Q: What surface does the binder cover on this target, a DUF4402 domain-containing protein from Croceibacter? Both chains are numbered sequentially, without antibody numbering.

Target: MNNLKVLLILFLCSTYTYSIGQTILAQNIEPYNFGMFTLGGQSSGVLNLTENSTLTTSQNITVLNQSTISAAKFLVTTTSVFPINVSISTSDVYLVNQFNETILLQPELPNDESFNISVLNPLTVSLGASLLISNNSPGHYNGDVEVMFIINSE

Starting nanobody: EVQLVESGGGVVQPGGSLRLSCAASGFTISSYTMYWYRQAAGIERELIASITSDGKTLYVDSVKGRFTISRDNSENTMYLQMNSLRAEDTGLYYCAARPGKYTAADFGKNLKYWGQGTLVTVSS

Predicted complex (target, then binder):
Amino acid sequence: MNNLKVLLILFLCSTYTYSIGQTILAQNIEPYNFGMFTLGGQSSGVLNLTENSTLTTSQNITVLNQSTISAAKFLVTTTSVFPINVSISTSDVYLVNQFNETILLQPELPNDESFNISVLNPLTVSLGASLLISNNSPGHYNGDVEVMFIINSE
Amino acid sequence: EVQLVESGGGVVQPGGSLRLSCAASGFTISSYTMYWYRQAAGIERELIASITSDGKTLYVDSVKGRFTISRDNSENTMYLQMNSLRAEDTGLYYCAARPGKYTAADFGKNLKYWGQGTLVTVSS
């Protein structure tokens, strides 16, 4: 349960800014990684990953893997000398094991509605997430989370 | 205007039952994940149950077997049936709604619409 891909969909959101070609590049520098854990004999639980890569769990969940717990991290850059306003879009994703059982992954966006970036001020952003687990069998759960960085017109 | 309005709270004896409702207006719940949260005095608000748009339910273990979450998309309403109530179930119960796709601009800061809460008191 730790595969994360970034799909950049370049939106032309402008209609009335002067049109110097505006491009952004979003790079996923850390995927989501929730590690390995147990439900401690319980059937359900919630597992919260903060933007600082800190894991909090309901009392029935024990984290077993001590290695690479990570929030999803992105670097968003541009060649523009003028500020570009960018927002983040994503969706909830079902992580799936080999038996088609699912765990719901719910990304958490930052509190800021948008960000200004420029060639001198790139964006580094980390996204936490929650896992909602209900009567799941043991196994490896994987999925791809799409995170889009949308250029807003002002 | 988007609103979630909880109702059905009240005072009940241990072992009793209550049914909470969460009526939505200003949006349709059909593509939303719906939640019930509980806040006891002095404690942070905690998730107790959720139901996805396709009907998959989650319960925390303290309520599993006693509480049943359901949704009626035609009435734009979510429900929580609470049976075998205990004193520890006393608290303010909130519903929340989260869309399957979103930007921060769609929901302000927290990506969920929240209701105002309905009080449940379990006392002898």

A: The surface in question consists mostly of beta strands, with some adjoining loops. All structures and binding outcomes here are computed, not measured.

Q: Were the binder to carry p.Tyr35Asn, p.Arg98Gln, p.Pro99Val and p.Tyr102Arg, how would it fare?

A: Likely worse than the starting design. Position 35 lies in CDR1, the first binding loop, and the others in CDR3. Neither design docks reliably, so contacts cannot explain the drop.

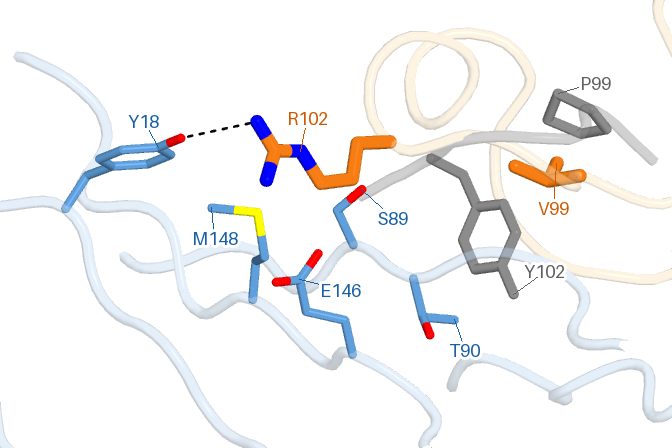
Mutations p.Tyr102Arg and p.Pro99Val near target Ser89, Thr90 and Glu146, with the old binder overlaid on the new pose (old side chains gray, new orange, target blue). Throughout, dashed lines are the polar contacts of just the one model drawn; a bond that most other predictions lack is treated as absent in the text.

Q: Does p.Pro99Leu alone compromise binding relative to the start?

A: Yes, predicted binding weakens. Removing proline may loosen CDR3, but without a dependable pose that is conjecture.

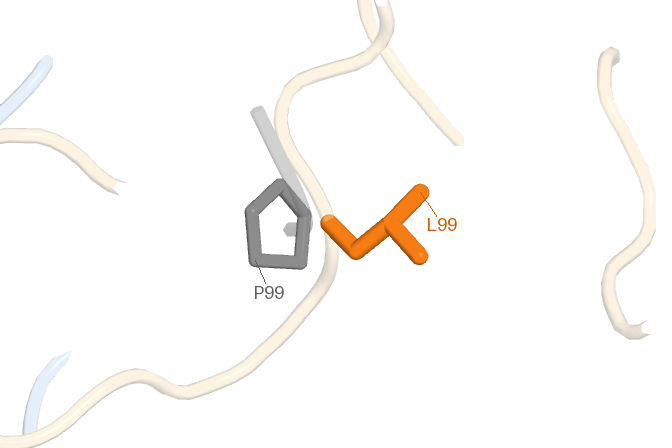
Mutation p.Pro99Leu, with no target residue near enough to draw.

Q: If p.Asp54Trp and p.Tyr102Ala were the only differences, would binding stay the same?

A: No, it is expected to decrease. CDR2 gains an aromatic ring and CDR3 loses one, but the binder's placement is too uncertain to say which matters.

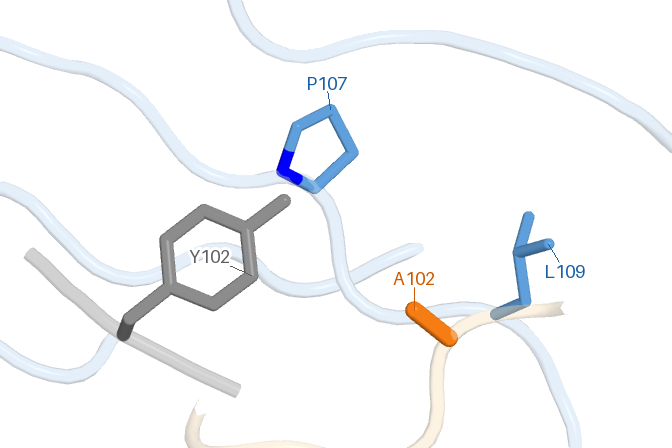
Mutation p.Tyr102Ala near target Pro107 and Leu109, with the old binder overlaid on the new pose.

Q: How would a candidate with p.Tyr35Met, p.Asp54Lys, p.Lys56Arg and p.Pro99Leu fare?

A: Likely worse than the start. All three loops change and CDR2 becomes more positive, yet no trustworthy interface emerges to interpret.

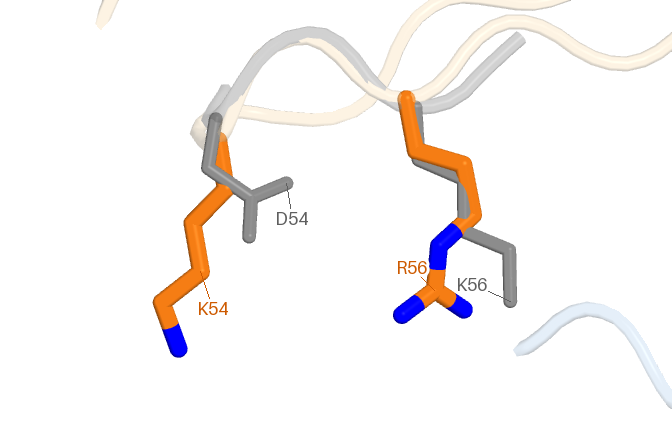
Mutations p.Lys56Arg and p.Asp54Lys, with the old binder overlaid on the new pose and no target residue nearby.

Q: Does p.Tyr102Leu compromise binding?

A: No, it is predicted to roughly match the start, which remains the best design so far. The pose is unresolved with either a ring or an aliphatic side chain here.

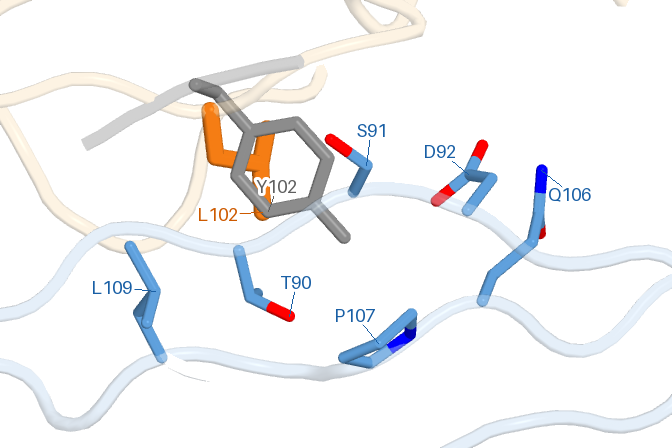
Mutation p.Tyr102Leu near target Thr90, Asp92 and Leu109.

Q: With only p.Leu58Phe and p.Gly100Gln, would binding stay the same?

A: No, predicted binding increases greatly, and a credible pose appears. In CDR2, Phe58 rests against target Ser44, Val46, Leu132, Ile133 and Ser134, a largely hydrophobic patch that plausibly suits its ring. In CDR3, Gln100 forms a backbone-to-backbone hydrogen bond with target Asp92, perhaps helped by being less flexible than glycine. The credit cannot be divided, and both mutations carry forward.

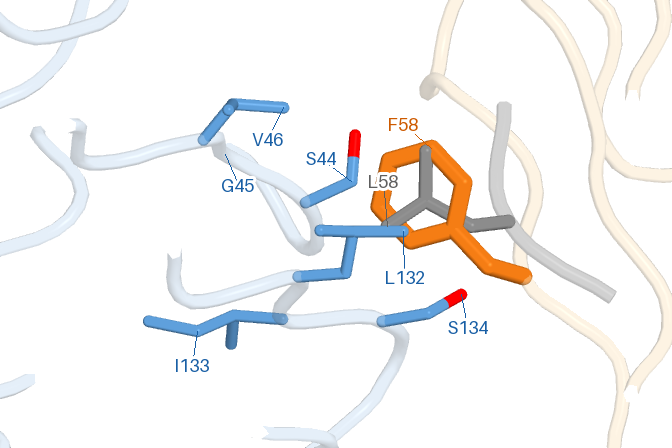
Mutation p.Leu58Phe beside target Val46, Leu132 and Ile133.

Q: Were that design to carry p.Tyr35Asn, p.Pro99Glu, p.Gly108Lys and p.Lys109Gly, how would it fare?

A: Likely far worse. Beforehand, binder Tyr35 hydrogen-bonds to target Gln106 and binder Lys109 lies against target Asn111, while Pro99 and Gly108 in CDR3 only graze the target. Afterward the pose is no longer reliable, and no single mutation can be blamed.

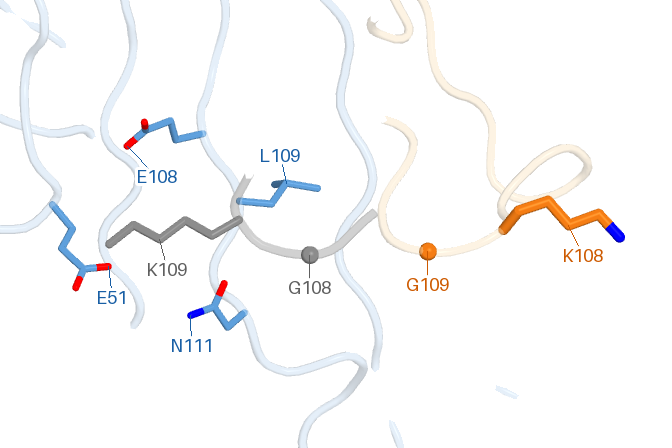
Mutations p.Lys109Gly and p.Gly108Lys near target Glu108, Leu109 and Asn111, with the candidate overlaid on the earlier pose.

Q: Do p.Thr52Lys and p.Ala104Ile compromise binding relative to the best design so far?

A: Yes, severely, according to the prediction. In CDR2, Thr52 hydrogen-bonds to target Tyr94 and touches target Leu104; in CDR3, Ala104 sits against target Glu113. With both enlarged, the binder has no convincing placement, so one or both sites may lack room.

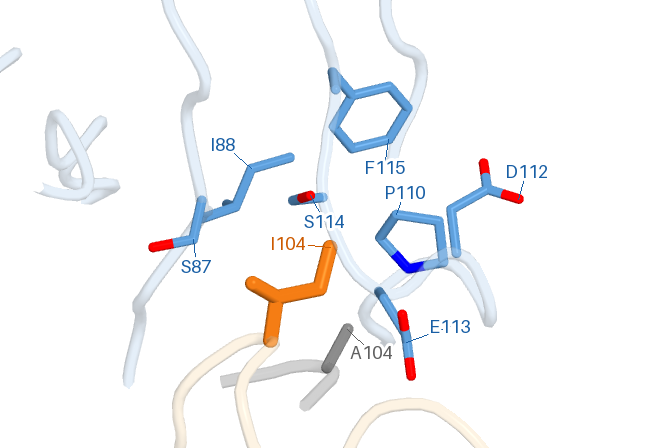
Mutation p.Ala104Ile near target Ile88, Glu113 and Phe115.

Q: If p.Asp54Val and p.Phe58Trp were the only differences, would binding hold steady?

A: No, it is expected to fall sharply. Trp58 keeps phenylalanine's neighbors and adds a hydrogen bond to the target's Ile133 backbone, and binder Arg98 gains a salt bridge with target Glu108. But Val54 only brushes target Tyr94, which aspartate both packs against and hydrogen-bonds. Binder Thr52 also loses its packing with target Leu104, and binder Lys56 loses contacts with target Thr102. That disturbance of CDR2 may outweigh the gains.

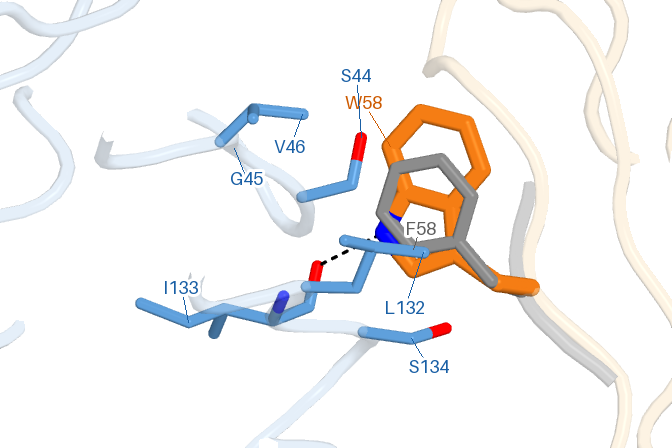
Mutation p.Phe58Trp beside target Val46, Leu132 and Ile133.

Q: How would the binder fare with p.Lys56Trp?

A: Likely better than the best design so far, so the mutation stays. In CDR2, Lys56 contacts target Tyr94 and Thr102. Tryptophan gives up the packing and backbone bond with Thr102 but still hydrogen-bonds its side chain, and spreads across target Tyr94, Leu104 and Leu132. Its broad ring probably buries this hydrophobic surface better than a slender, charged lysine.

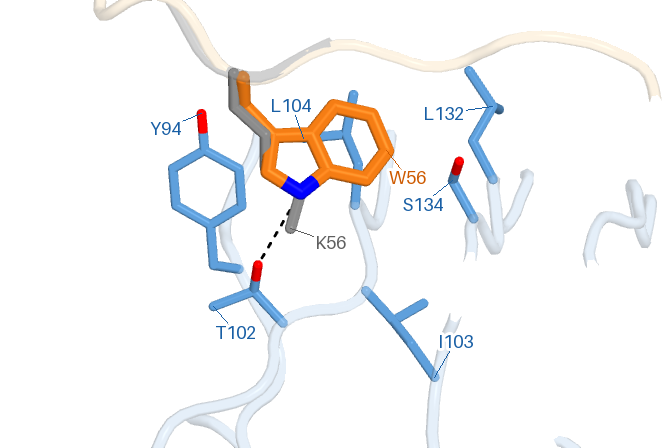
Mutation p.Lys56Trp beside target Tyr94, Thr102, Leu104 and Leu132.

Q: Do p.Asp54Leu and p.Phe58Tyr compromise that design?

A: Yes, modelled binding drops. Tyr58 covers the same patch as phenylalanine plus target Ser134, and binder Thr52 gains packing with target Tyr94. Leu54 also touches Tyr94 but cannot make aspartate's hydrogen bond. That loss may be the cost, though a hydroxyl near the hydrophobic patch could contribute.

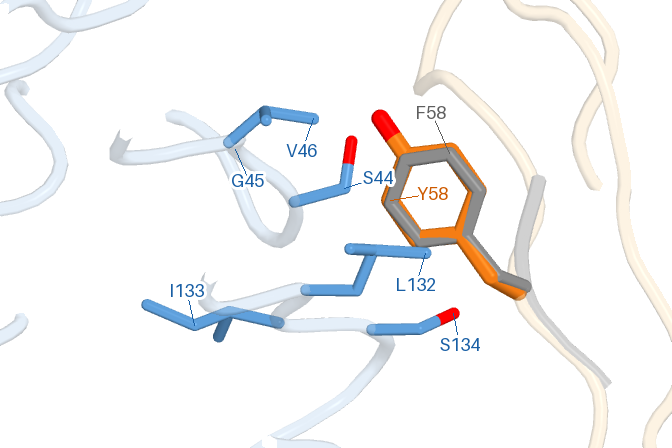
Mutation p.Phe58Tyr beside target Val46, Leu132 and Ser134.

Q: With p.Tyr35Ser, p.Asp54Ile, p.Trp56Gln and p.Tyr102Ile as the only differences, would binding stay the same?

A: No, a large decrease is predicted. Ser35 and Ile54 make no lasting contact, forfeiting hydrogen bonds to target Gln106 and Tyr94, and Gln56 touches only Tyr94. Ile102 keeps its backbone bonds to target Ser89 and Thr90 but lacks tyrosine's bonds to target Asp92 and Pro107. Losses across all three loops probably add up.

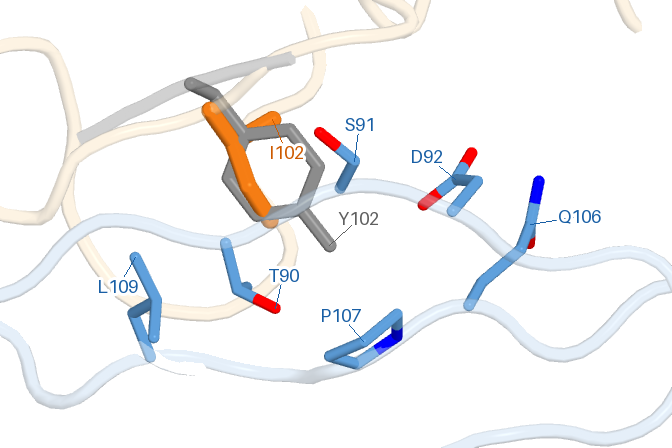
Mutation p.Tyr102Ile near target Thr90, Asp92 and Pro107.

Q: Were the binder to carry p.Thr103Ser, how would it fare?

A: Likely on par with the best design so far, which keeps threonine. Either CDR3 residue rests against target Ser89, suggesting that threonine's methyl group adds little.

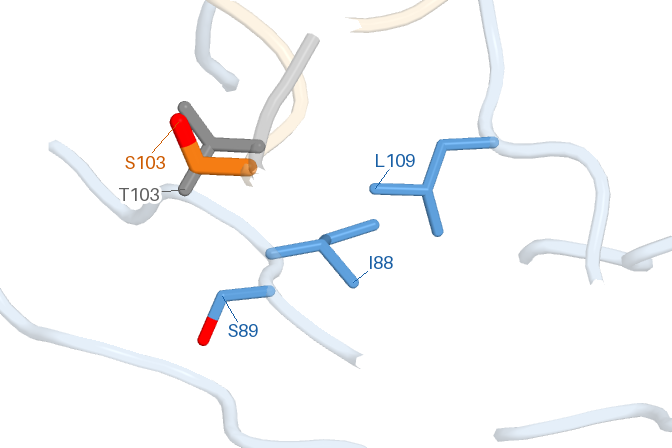
Mutation p.Thr103Ser near target Ile88, Ser89 and Leu109.

Q: Do p.Trp56Arg, p.Lys101Ser, p.Tyr102Phe and p.Leu111Gly compromise binding?

A: Yes, they are predicted to. Arg56 loses tryptophan's contact with target Leu104 and Leu132, and binder Thr52 and Asp54 lose their bonds to target Tyr94. Phe102 has no hydroxyl for target Asp92 and Pro107, while Gly111 gives up a faint contact with target Leu109. New hydrogen bonds, from Ser101 to target Ser91 and between the backbones of binder Lys109 and target Leu109, apparently do not compensate.

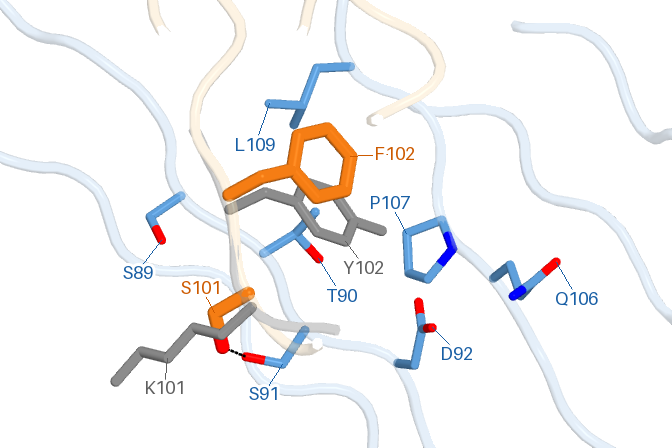
Mutations p.Tyr102Phe and p.Lys101Ser near target Ser91, Asp92 and Pro107.

Q: If p.Gln100His, p.Lys101Asn, p.Ala105Pro and p.Asp106Leu were the only differences, would binding be unchanged?

A: No, it is expected to increase, and all four CDR3 mutations carry forward. His100 keeps the backbone bond to target Asp92 and now packs against it too. Pro105 extends alanine's contact with target Glu113 to Phe115, and Leu106 meets target Leu109 where aspartate has no stable partner. Binder Thr103 gains a hydrogen bond to target Ser89, and binder Ala104 also reaches Phe115. Asn101 touches target Ser91 more lightly than lysine does. Added hydrophobic contact may explain the gain, but no mutation is isolated.

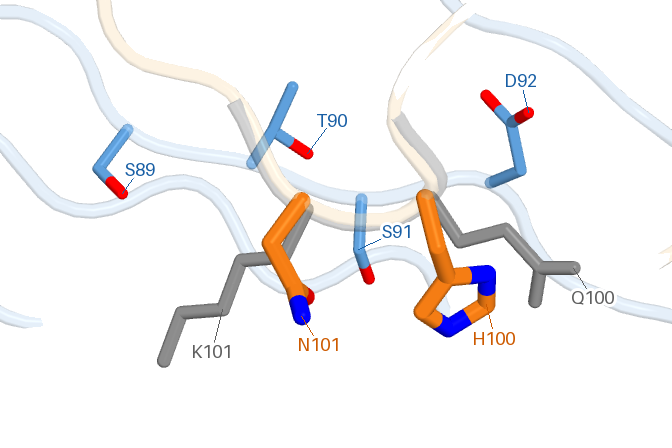
Mutations p.Gln100His and p.Lys101Asn near target Thr90, Ser91 and Asp92.

Q: How would that design fare with p.Thr52Asp, p.Trp56Asn, p.His100Thr and p.Tyr102Arg?

A: Likely far worse. Polar contacts abound: Asp52 and Asn56 hydrogen-bond to target Tyr94, Arg102 forms a salt bridge with target Asp92, and binder Asn110 bonds to the target's Leu109 backbone. But the packing supplied by binder Trp56, His100 and Tyr102 disappears, as does that of Asp54. Polar bonds seem a poor substitute for those rings.

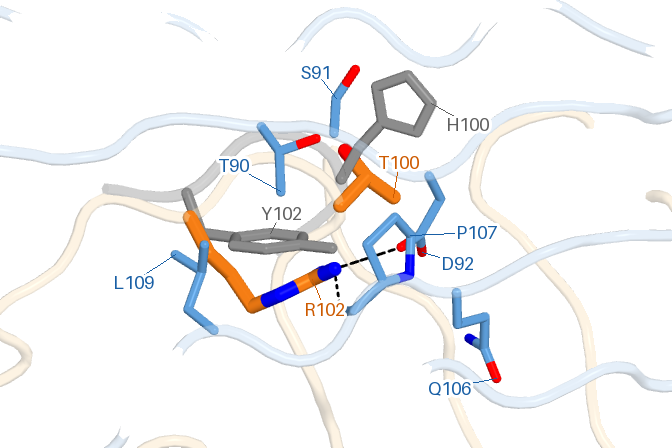
Mutations p.Tyr102Arg and p.His100Thr near target Thr90, Asp92 and Pro107.

Q: Do p.Tyr59His and p.Pro105Gln compromise binding?

A: Yes, computed binding declines. In CDR2, His59 retains tyrosine's backbone bond to target Ser44. Gln105 lies along target Asn111, Asp112 and Glu113, but both it and binder Ala104 lose target Phe115. Uncovering that ring is a plausible cause, although p.Tyr59His may contribute.

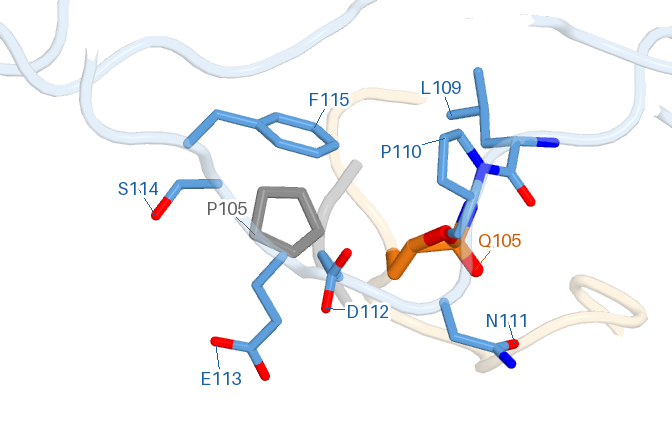
Mutation p.Pro105Gln near target Asn111, Glu113 and Phe115.

Q: If p.Asn101Arg were the only difference, would binding stay the same?

A: Yes, it is predicted to stay about the same, so asparagine remains. Arginine packs against target Ser91, where asparagine only skims Thr90 and Ser91, but the closer contact brings no evident benefit.

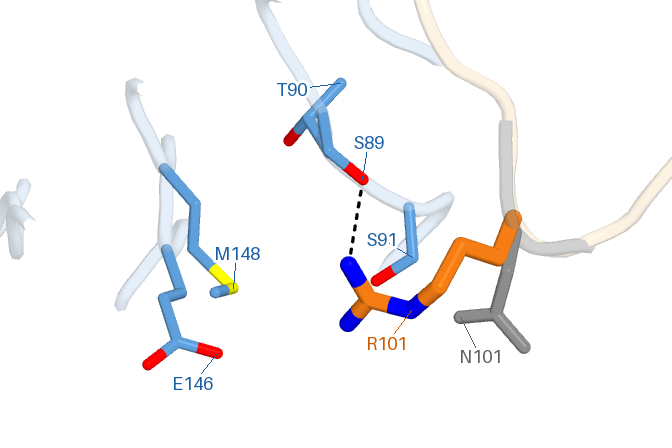
Mutation p.Asn101Arg near target Thr90, Ser91 and Glu146.

Q: Which design comes out best overall?

A: The one carrying p.Lys56Trp, p.Leu58Phe, p.Gly100His, p.Lys101Asn, p.Ala105Pro and p.Asp106Leu relative to the start. It is predicted to bind far better, with a well-defined interface.

Its sequence: EVQLVESGGGVVQPGGSLRLSCAASGFTISSYTMYWYRQAAGIERELIASITSDGWTFYVDSVKGRFTISRDNSENTMYLQMNSLRAEDTGLYYCAARPHNYTAPLFGKNLKYWGQGTLVTVSS

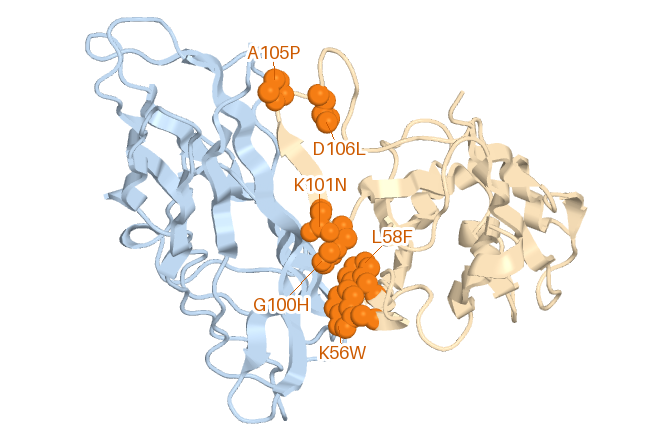
The whole final complex, with the target pale blue, the binder pale orange and side chains that differ from the start as orange spheres.

Q: What does this target want from a binder?

A: The predictions favor aromatic cover from CDR2: Trp56 over target Tyr94, Leu104 and Leu132, and Phe58 against target Val46, Leu132 and Ile133. Beside them, the binder's small, polar Thr52 and Asp54 hydrogen-bond to target Tyr94.

In CDR3, they favor backbone pairing of positions 100, 102 and 104 with target Asp92, Thr90 and Ile88. Binder Tyr102 adds a ring for packing and a hydroxyl for bonding, while nonpolar Ala104, Pro105 and Leu106 cover target Leu109 and Phe115. Binder Tyr35 bonds to target Gln106, binder Arg98 pairs with target Asp92, and framework Asp61 bonds to target Ser43 and Ser44. Binder position 101 tolerates arginine, and 103 tolerates serine.

The predictions discourage hydrophobic residues at binder position 54, extra bulk at 52 and 104, and giving up Trp56 or Tyr102 once this interface forms. Those cautions come from combined mutations, so each is less certain than the predicted benefit of tryptophan at 56.